Substitutions in a minibinder against an HPr family phosphocarrier protein

Target, an HPr family phosphocarrier protein from Planctomycetia: MSTSSMDQPSASRILRVLNPEGLHARAAMEVAKLLSGFEAKVYLVKGGNRVDGTDVLEILSLGAMQYQELIVEACGAQAVEAVEALAALLESSFFDESM

Starting binder: MSRLEFLEFILEAALRLFREVQRIEPGDPEKVELANDARIFAELAVRRIERYLREAGPDEAGEIRRLYLRIRRAAHQAYDYYRELLQ

The two are predicted to dock like this:
Amino acid sequence: MSTSSMDQPSASRILRVLNPEGLHARAAMEVAKLLSGFEAKVYLVKGGNRVDGTDVLEILSLGAMQYQELIVEACGAQAVEAVEALAALLESSFFDESM
Amino acid sequence: MSRLEFLEFILEAALRLFREVQRIEPGDPEKVELANDARIFAELAVRRIERYLREAGPDEAGEIRRLYLRIRRAAHQAYDYYRELLQ
Repeated sequence: MSTSSMDQPSASRILRVLNPEGLHARAAMEVAKLLSGFEAKVYLVKGGNRVDGTDVLEILSLGAMQYQELIVEACGAQAVEAVEALAALLESSFFDESM
Repeated sequence: MSRLEFLEFILEAALRLFREVQRIEPGDPEKVELANDARIFAELAVRRIERYLREAGPDEAGEIRRLYLRIRRAAHQAYDYYRELLQ
């Protein structure tokens, strides 16, 4: 049985957080809910910390504020879709109506 | 961020989220949804601090226990509020 190169994301992107309060508790809950709906393993990376994108408290621990960047890394059947959905959530004005 | 600072931060986040729920108009469908989120967040906070309390050395245990009692109270409040909204 062979093992191949592991932990290579099949989709990766740098995202800028545009919501005014950053990845606070409500935003972290929304991110986790969103990403849980995809058949993909998604990680968020900031400042040397890499966290599970479906773990609310770990997302919150990143401390991402407005205009700060994070790296999203995803692998799995829906990795591209997950990255695109997260980009739409974080780089849009979605908090004008839903937060 | 130290563990104690993080626990203080998540307690503040739980209390803020609960206050946001309370400001939503009765009958707004968002109120029930956010109340459930507040309940879930507070429960996650309780689980995290229980882990930290088990791992705490003697220098930290007292401070962490005080935060634990506050987070438990916040979780009970969020849970009770959510249940009342479901009636």

All structures here were modeled, and every effect on binding is a computed estimate that has not been tested experimentally.

1. The first candidate changed Ala13 to Glu in binder helix 1, where alanine only grazed target Ala25 and Leu60. It ranked better and became the baseline. Glutamate packed against Ala25 and hydrogen-bonded to its backbone, probably supplying an anchor that a methyl group could not.

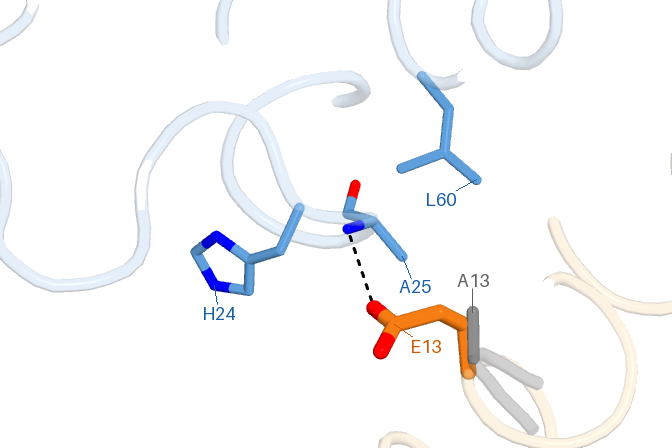
Ala13 to Glu near target His24, Ala25 and Leu60, with the old side chain gray, the new one orange and target residues blue. In every panel, a dashed line is a polar contact in that particular model; a bond that most other predictions lack is treated as absent in the text.

2. Leu17 to Tyr in helix 1 came with Asp28 to Asn in a loop. Leu17 had touched target Arg26, while Asp28 had no lasting contact. The predicted effect was positive, and both were carried forward. Tyrosine covered target Ala25, Arg26 and Met29, and binder Glu33 gained a salt bridge to target Lys33. The broader packing plausibly helped, though the pair was tested together.

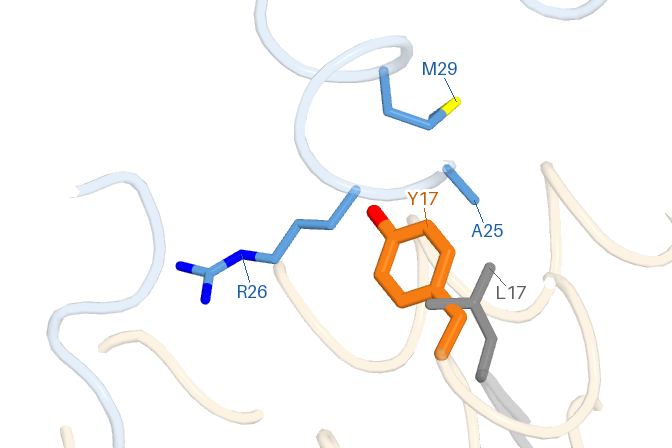
Leu17 to Tyr beside target Ala25, Arg26 and Met29.

3. Tyr17 to Leu reversed one of those substitutions, removing the ring from target Ala25, Arg26 and Met29. This was expected to reduce affinity. Leucine reached only Ala25, and the binder's Glu33 salt bridge disappeared. Since Asn28 remained, the comparison supported a contribution from tyrosine itself.

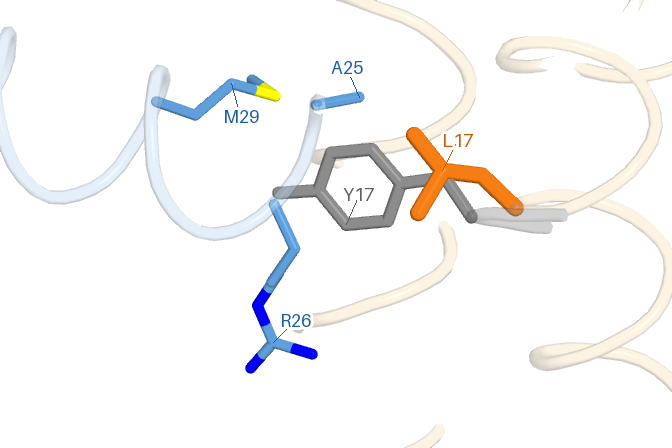
Tyr17 to Leu beside target Ala25, Arg26 and Met29.

4. Ile24 to Ser, at a loop position off the interface, accompanied Asp37 to Gln in helix 2. Asp37 had packed against target Met29 and paired with Lys33, despite lying near the like-charged Glu30. The candidate ranked far worse. Glutamine kept only Met29, and binder Glu33 also lost Lys33, suggesting that this charge pairing mattered.

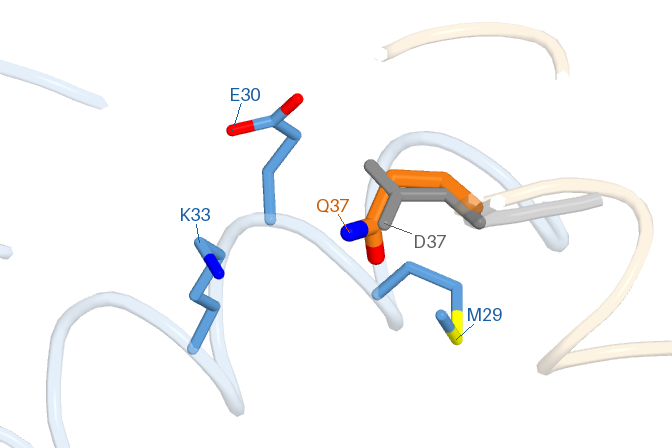
Asp37 to Gln near target Met29, Glu30 and Lys33.

5. Glu13 to Asp and Tyr17 to His altered the backbone anchor at target Ala25 and the ring against Ala25, Arg26 and Met29. The predicted effect was strongly negative. Aspartate retained the hydrogen bond, while histidine no longer reached Met29. Shorter, more polar side chains may have fitted this patch poorly, but their effects were not separated.

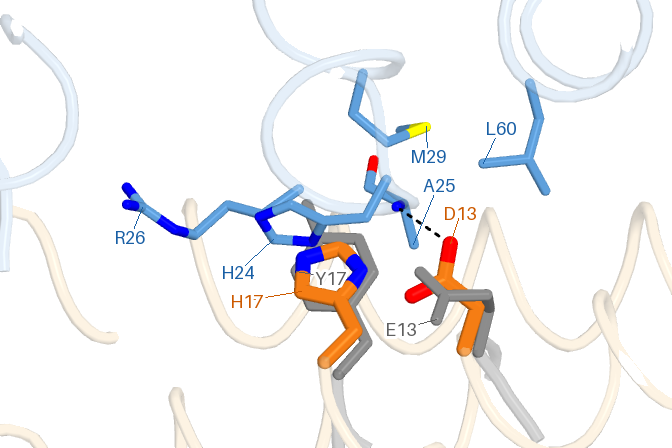
Glu13 to Asp and Tyr17 to His, with target His24, Ala25, Arg26, Met29 and Leu60.

6. Glu25 to Val changed a loop residue without a steady contact, and Asp37 to Ile replaced a partner of target Met29 and Lys33. The pair was expected to reduce affinity sharply. The binder shifted, with isoleucine against target Ala25, Arg26 and Met29. The new packing apparently could not offset losing the Asp37 salt bridge and the Glu13 hydrogen bond.

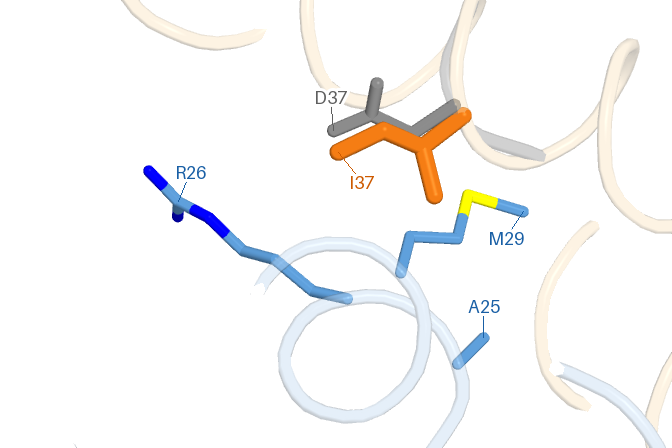
Asp37 to Ile near target Ala25, Arg26 and Met29, with the old binder overlaid on the new pose.

7. Phe6 to Tyr added a hydroxyl to a helix 1 ring resting on target Leu57 and Ser61, alongside Ile24 to Thr in the loop. This candidate ranked worse. Tyrosine kept Ser61 but traded packing on Leu57 for a hydrogen bond to its backbone, possibly a poor exchange, although the loop substitution could also have contributed.

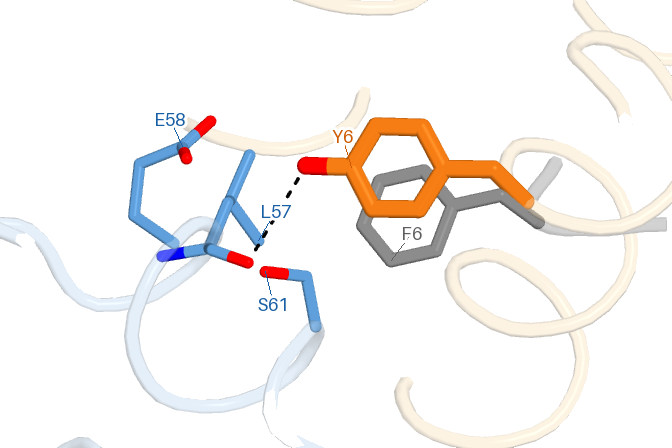
Phe6 to Tyr near target Leu57, Glu58 and Ser61.

8. Tyr17 to Phe removed the hydroxyl from the side chain contacting target Ala25, Arg26 and Met29. The predicted effect was neutral, and tyrosine stayed. Phenylalanine kept Ala25 and Arg26, while binder Leu34 regained a contact with Arg26. Evidently the ring mattered more than the hydroxyl or its reach to Met29.

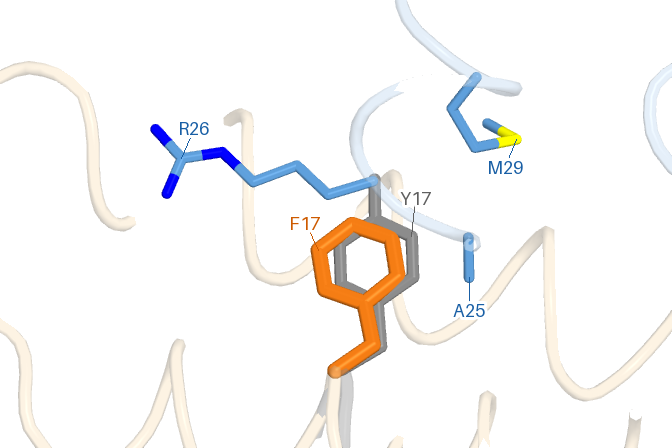
Tyr17 to Phe beside target Ala25, Arg26 and Met29.

9. Next came Phe9 to Tyr in helix 1, Glu25 to Lys in the loop and Arg48 to Pro in helix 2. Phe9 had touched target Leu60, and Arg48 had packed on Leu57 and paired with Glu58. The predicted effect was negative. The packing survived but the salt bridge did not, and proline may also have strained the helix.

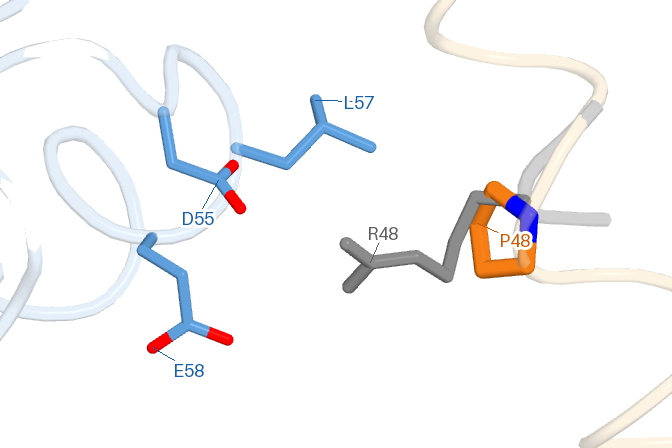
Arg48 to Pro near target Asp55, Leu57 and Glu58.

10. Glu13 to Asp shortened the anchor at target Ala25, while Glu33 to Ile in helix 2 replaced a salt-bridge partner of target Lys33. The combination ranked worse. Aspartate still bonded to the backbone, but isoleucine hardly met Lys33. Either the shorter reach or the missing charge could have been responsible.

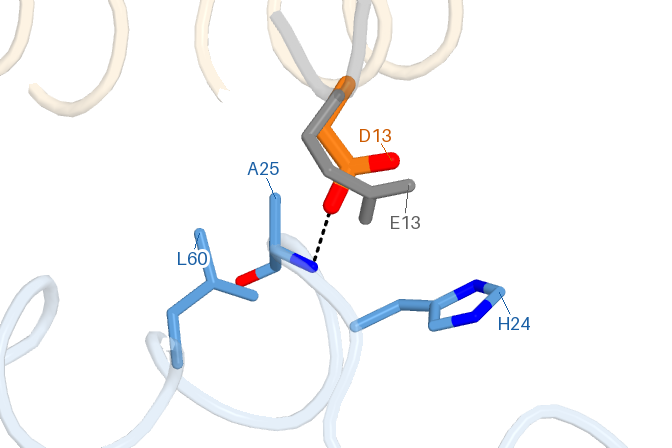
Glu13 to Asp near target His24, Ala25 and Leu60.

11. Glu13 to Asn, Glu20 to Pro and Glu33 to Ala removed acids that had faced target Ala25, Glu21 and Lys33, respectively. A large reduction in affinity was expected. Asparagine preserved the hydrogen bond, while the other two lost touch with the target. Any relief of repulsion from Glu21 was perhaps outweighed by lost charge pairing and a proline in helix 1.

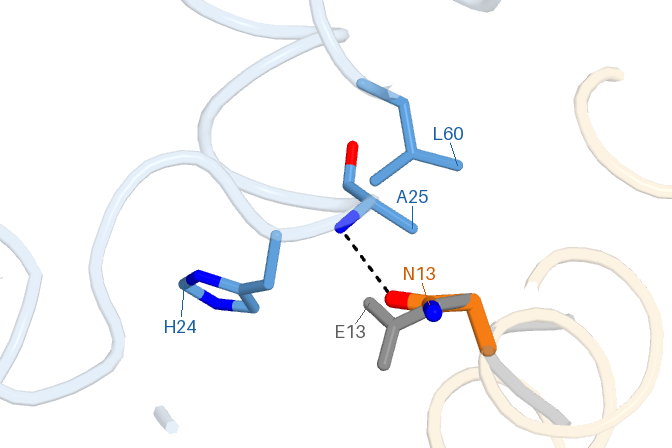
Glu13 to Asn near target His24, Ala25 and Leu60.

12. Tyr17 to Arg, Glu20 to Leu and Glu33 to Leu replaced the ring by target Arg26 and the acids near target Glu21 and Lys33. The candidate ranked far worse. No reliable binding arrangement emerged, so its contacts could not be read. Repulsion between the new arginine and Arg26 was one possible cause.

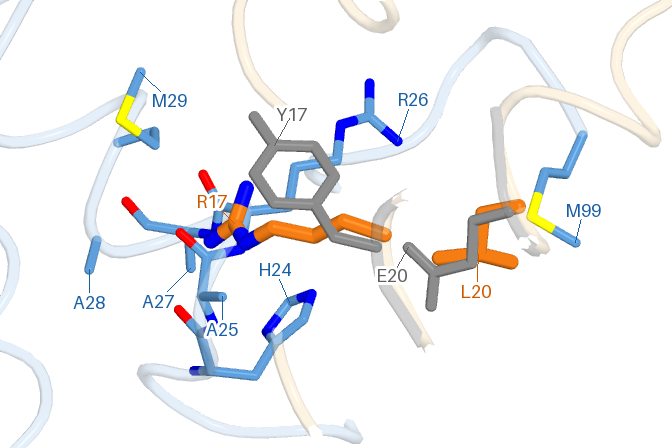
Tyr17 to Arg and Glu20 to Leu overlaid on the earlier pose, with target His24 through Met29 and Met99.

13. Arg72 to Lys altered a helix 3 residue with no persistent target contact. The ranking was essentially unchanged, and the baseline stood. Lysine also stayed clear. Binder Arg16 lost its packing on target His24, which suggested that this contact counted for little.

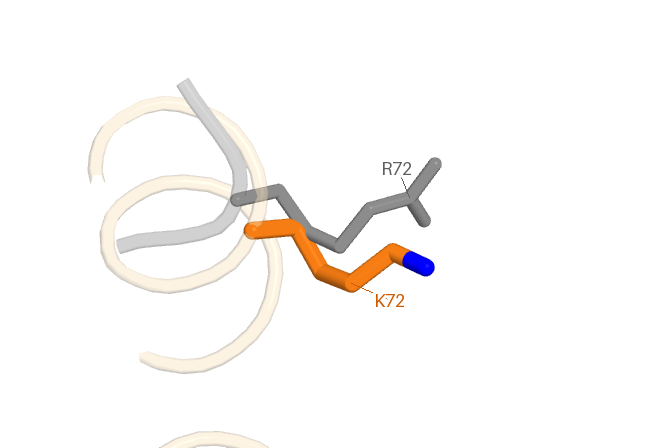
Arg72 to Lys, with no target residue close enough to show.

14. Leu69 to Ala trimmed another helix 3 residue away from the target. No appreciable change in affinity was expected, and it was not kept. Alanine made no steady contact either, consistent with this helix acting as scaffold.

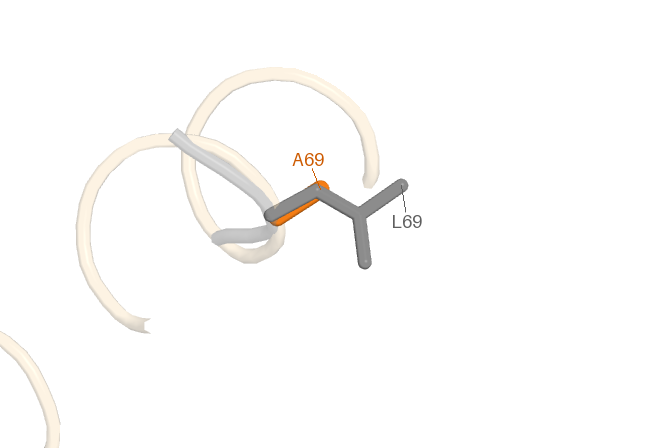
Leu69 to Ala, with no target residue near enough to draw.

15. Arg16 to His in helix 1 joined Ile24 to His in the loop and Ala45 to Val in helix 2. Arg16 had paired with target Glu21 and touched His24, while Ala45 had skimmed Leu57. The predicted effect was negative. His16 only brushed Glu21 and valine added no real packing, making the broken salt bridge a plausible, though unisolated, cause.

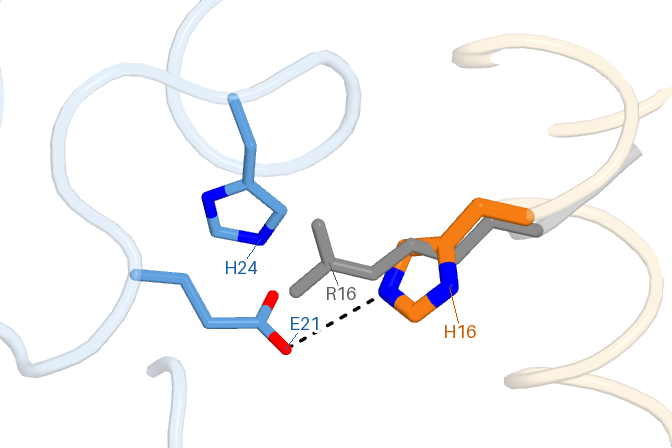
Arg16 to His near target Glu21 and His24.

16. Phe9 to Leu, Tyr17 to Phe and Ala45 to Gly changed residues that had, respectively, packed on target Leu60, covered Ala25, Arg26 and Met29, and grazed Leu57. This set was expected to enhance affinity and became the baseline. Leu9 kept Leu60, Phe17 kept Ala25 and Arg26, and binder Leu34 met Arg26 again. The contacts did not explain the gain, and Phe17 alone had been neutral.

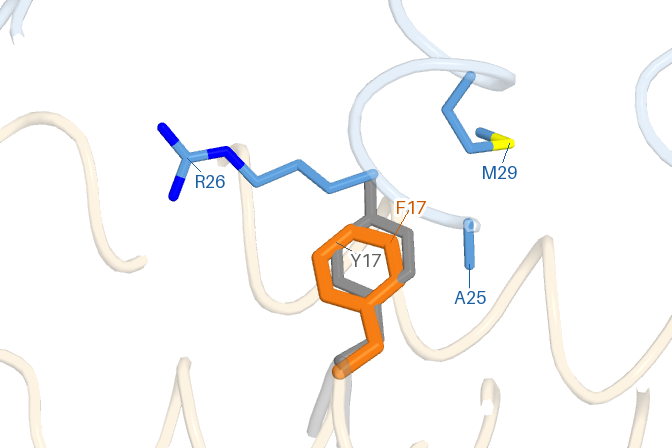
Tyr17 to Phe beside target Ala25, Arg26 and Met29.

17. Phe41 to Asn replaced the helix 2 ring that spanned target Ala25, Met29, Val56, Leu57 and Leu60. The predicted effect was strongly negative. Asparagine made only glancing contacts, and the binder moved. A small polar side chain probably could not fill this hydrophobic center.

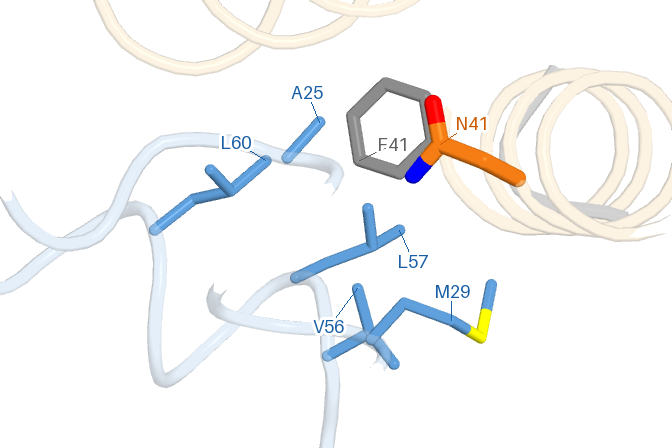
Phe41 to Asn among target Ala25, Met29, Val56, Leu57 and Leu60.

18. Glu13 to Lys, Glu30 to Gln and Leu44 to His were combined. Glu13 had bonded to target Ala25 and packed on it, His24 and Leu60; in helix 2, Glu30 had touched target Met99, and Leu44 had lain against Val56 and Leu57. The candidate ranked far worse. Lysine kept only Leu60, glutamine just grazed Ser98, and histidine retained leucine's partners. Lysine cannot accept a hydrogen bond, so the lost anchor likely contributed.

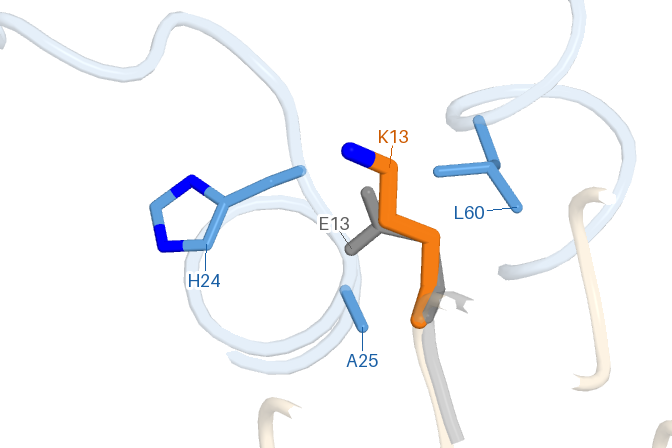
Glu13 to Lys near target His24, Ala25 and Leu60.

Candidate 16 was the best overall and ranked far better than the start. It carried Phe9 to Leu, Ala13 to Glu, Leu17 to Phe, Asp28 to Asn and Ala45 to Gly, and its interface was predicted with confidence.

Final binder: MSRLEFLELILEEALRFFREVQRIEPGNPEKVELANDARIFAELGVRRIERYLREAGPDEAGEIRRLYLRIRRAAHQAYDYYRELLQ

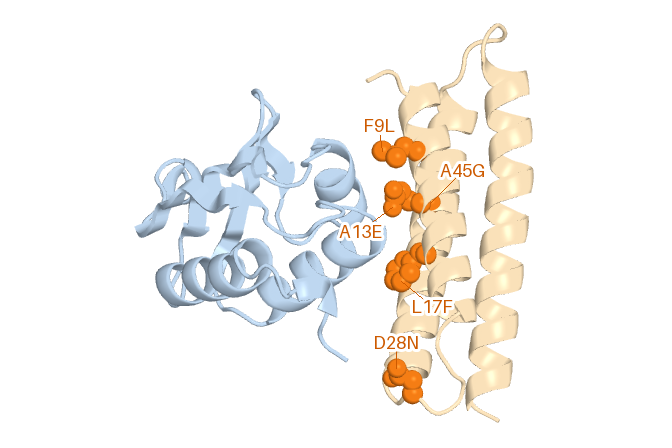
The final complex, with the target pale blue, the binder pale orange and side chains that differ from the start as orange spheres.

The predictions favored a hydrophobic center, with binder Phe41 spanning target Ala25, Met29, Val56, Leu57 and Leu60, flanked by nonpolar side chains at binder positions 6, 9, 10, 40 and 44. They also favored glutamate at binder position 13 to bond with the target's Ala25 backbone, and phenylalanine or tyrosine at 17 against Ala25 and Arg26.

Around the edge, the preferred designs kept binder Glu33 and Asp37 opposite target Lys33, and binder Arg48 opposite target Glu58, although those charges were only removed alongside other substitutions. The clearest things to avoid were a small polar residue at binder position 41 and leucine in place of the ring at 17. Combinations that neutralized those edge charges, replaced Glu13 or put proline in an interface helix also ranked worse.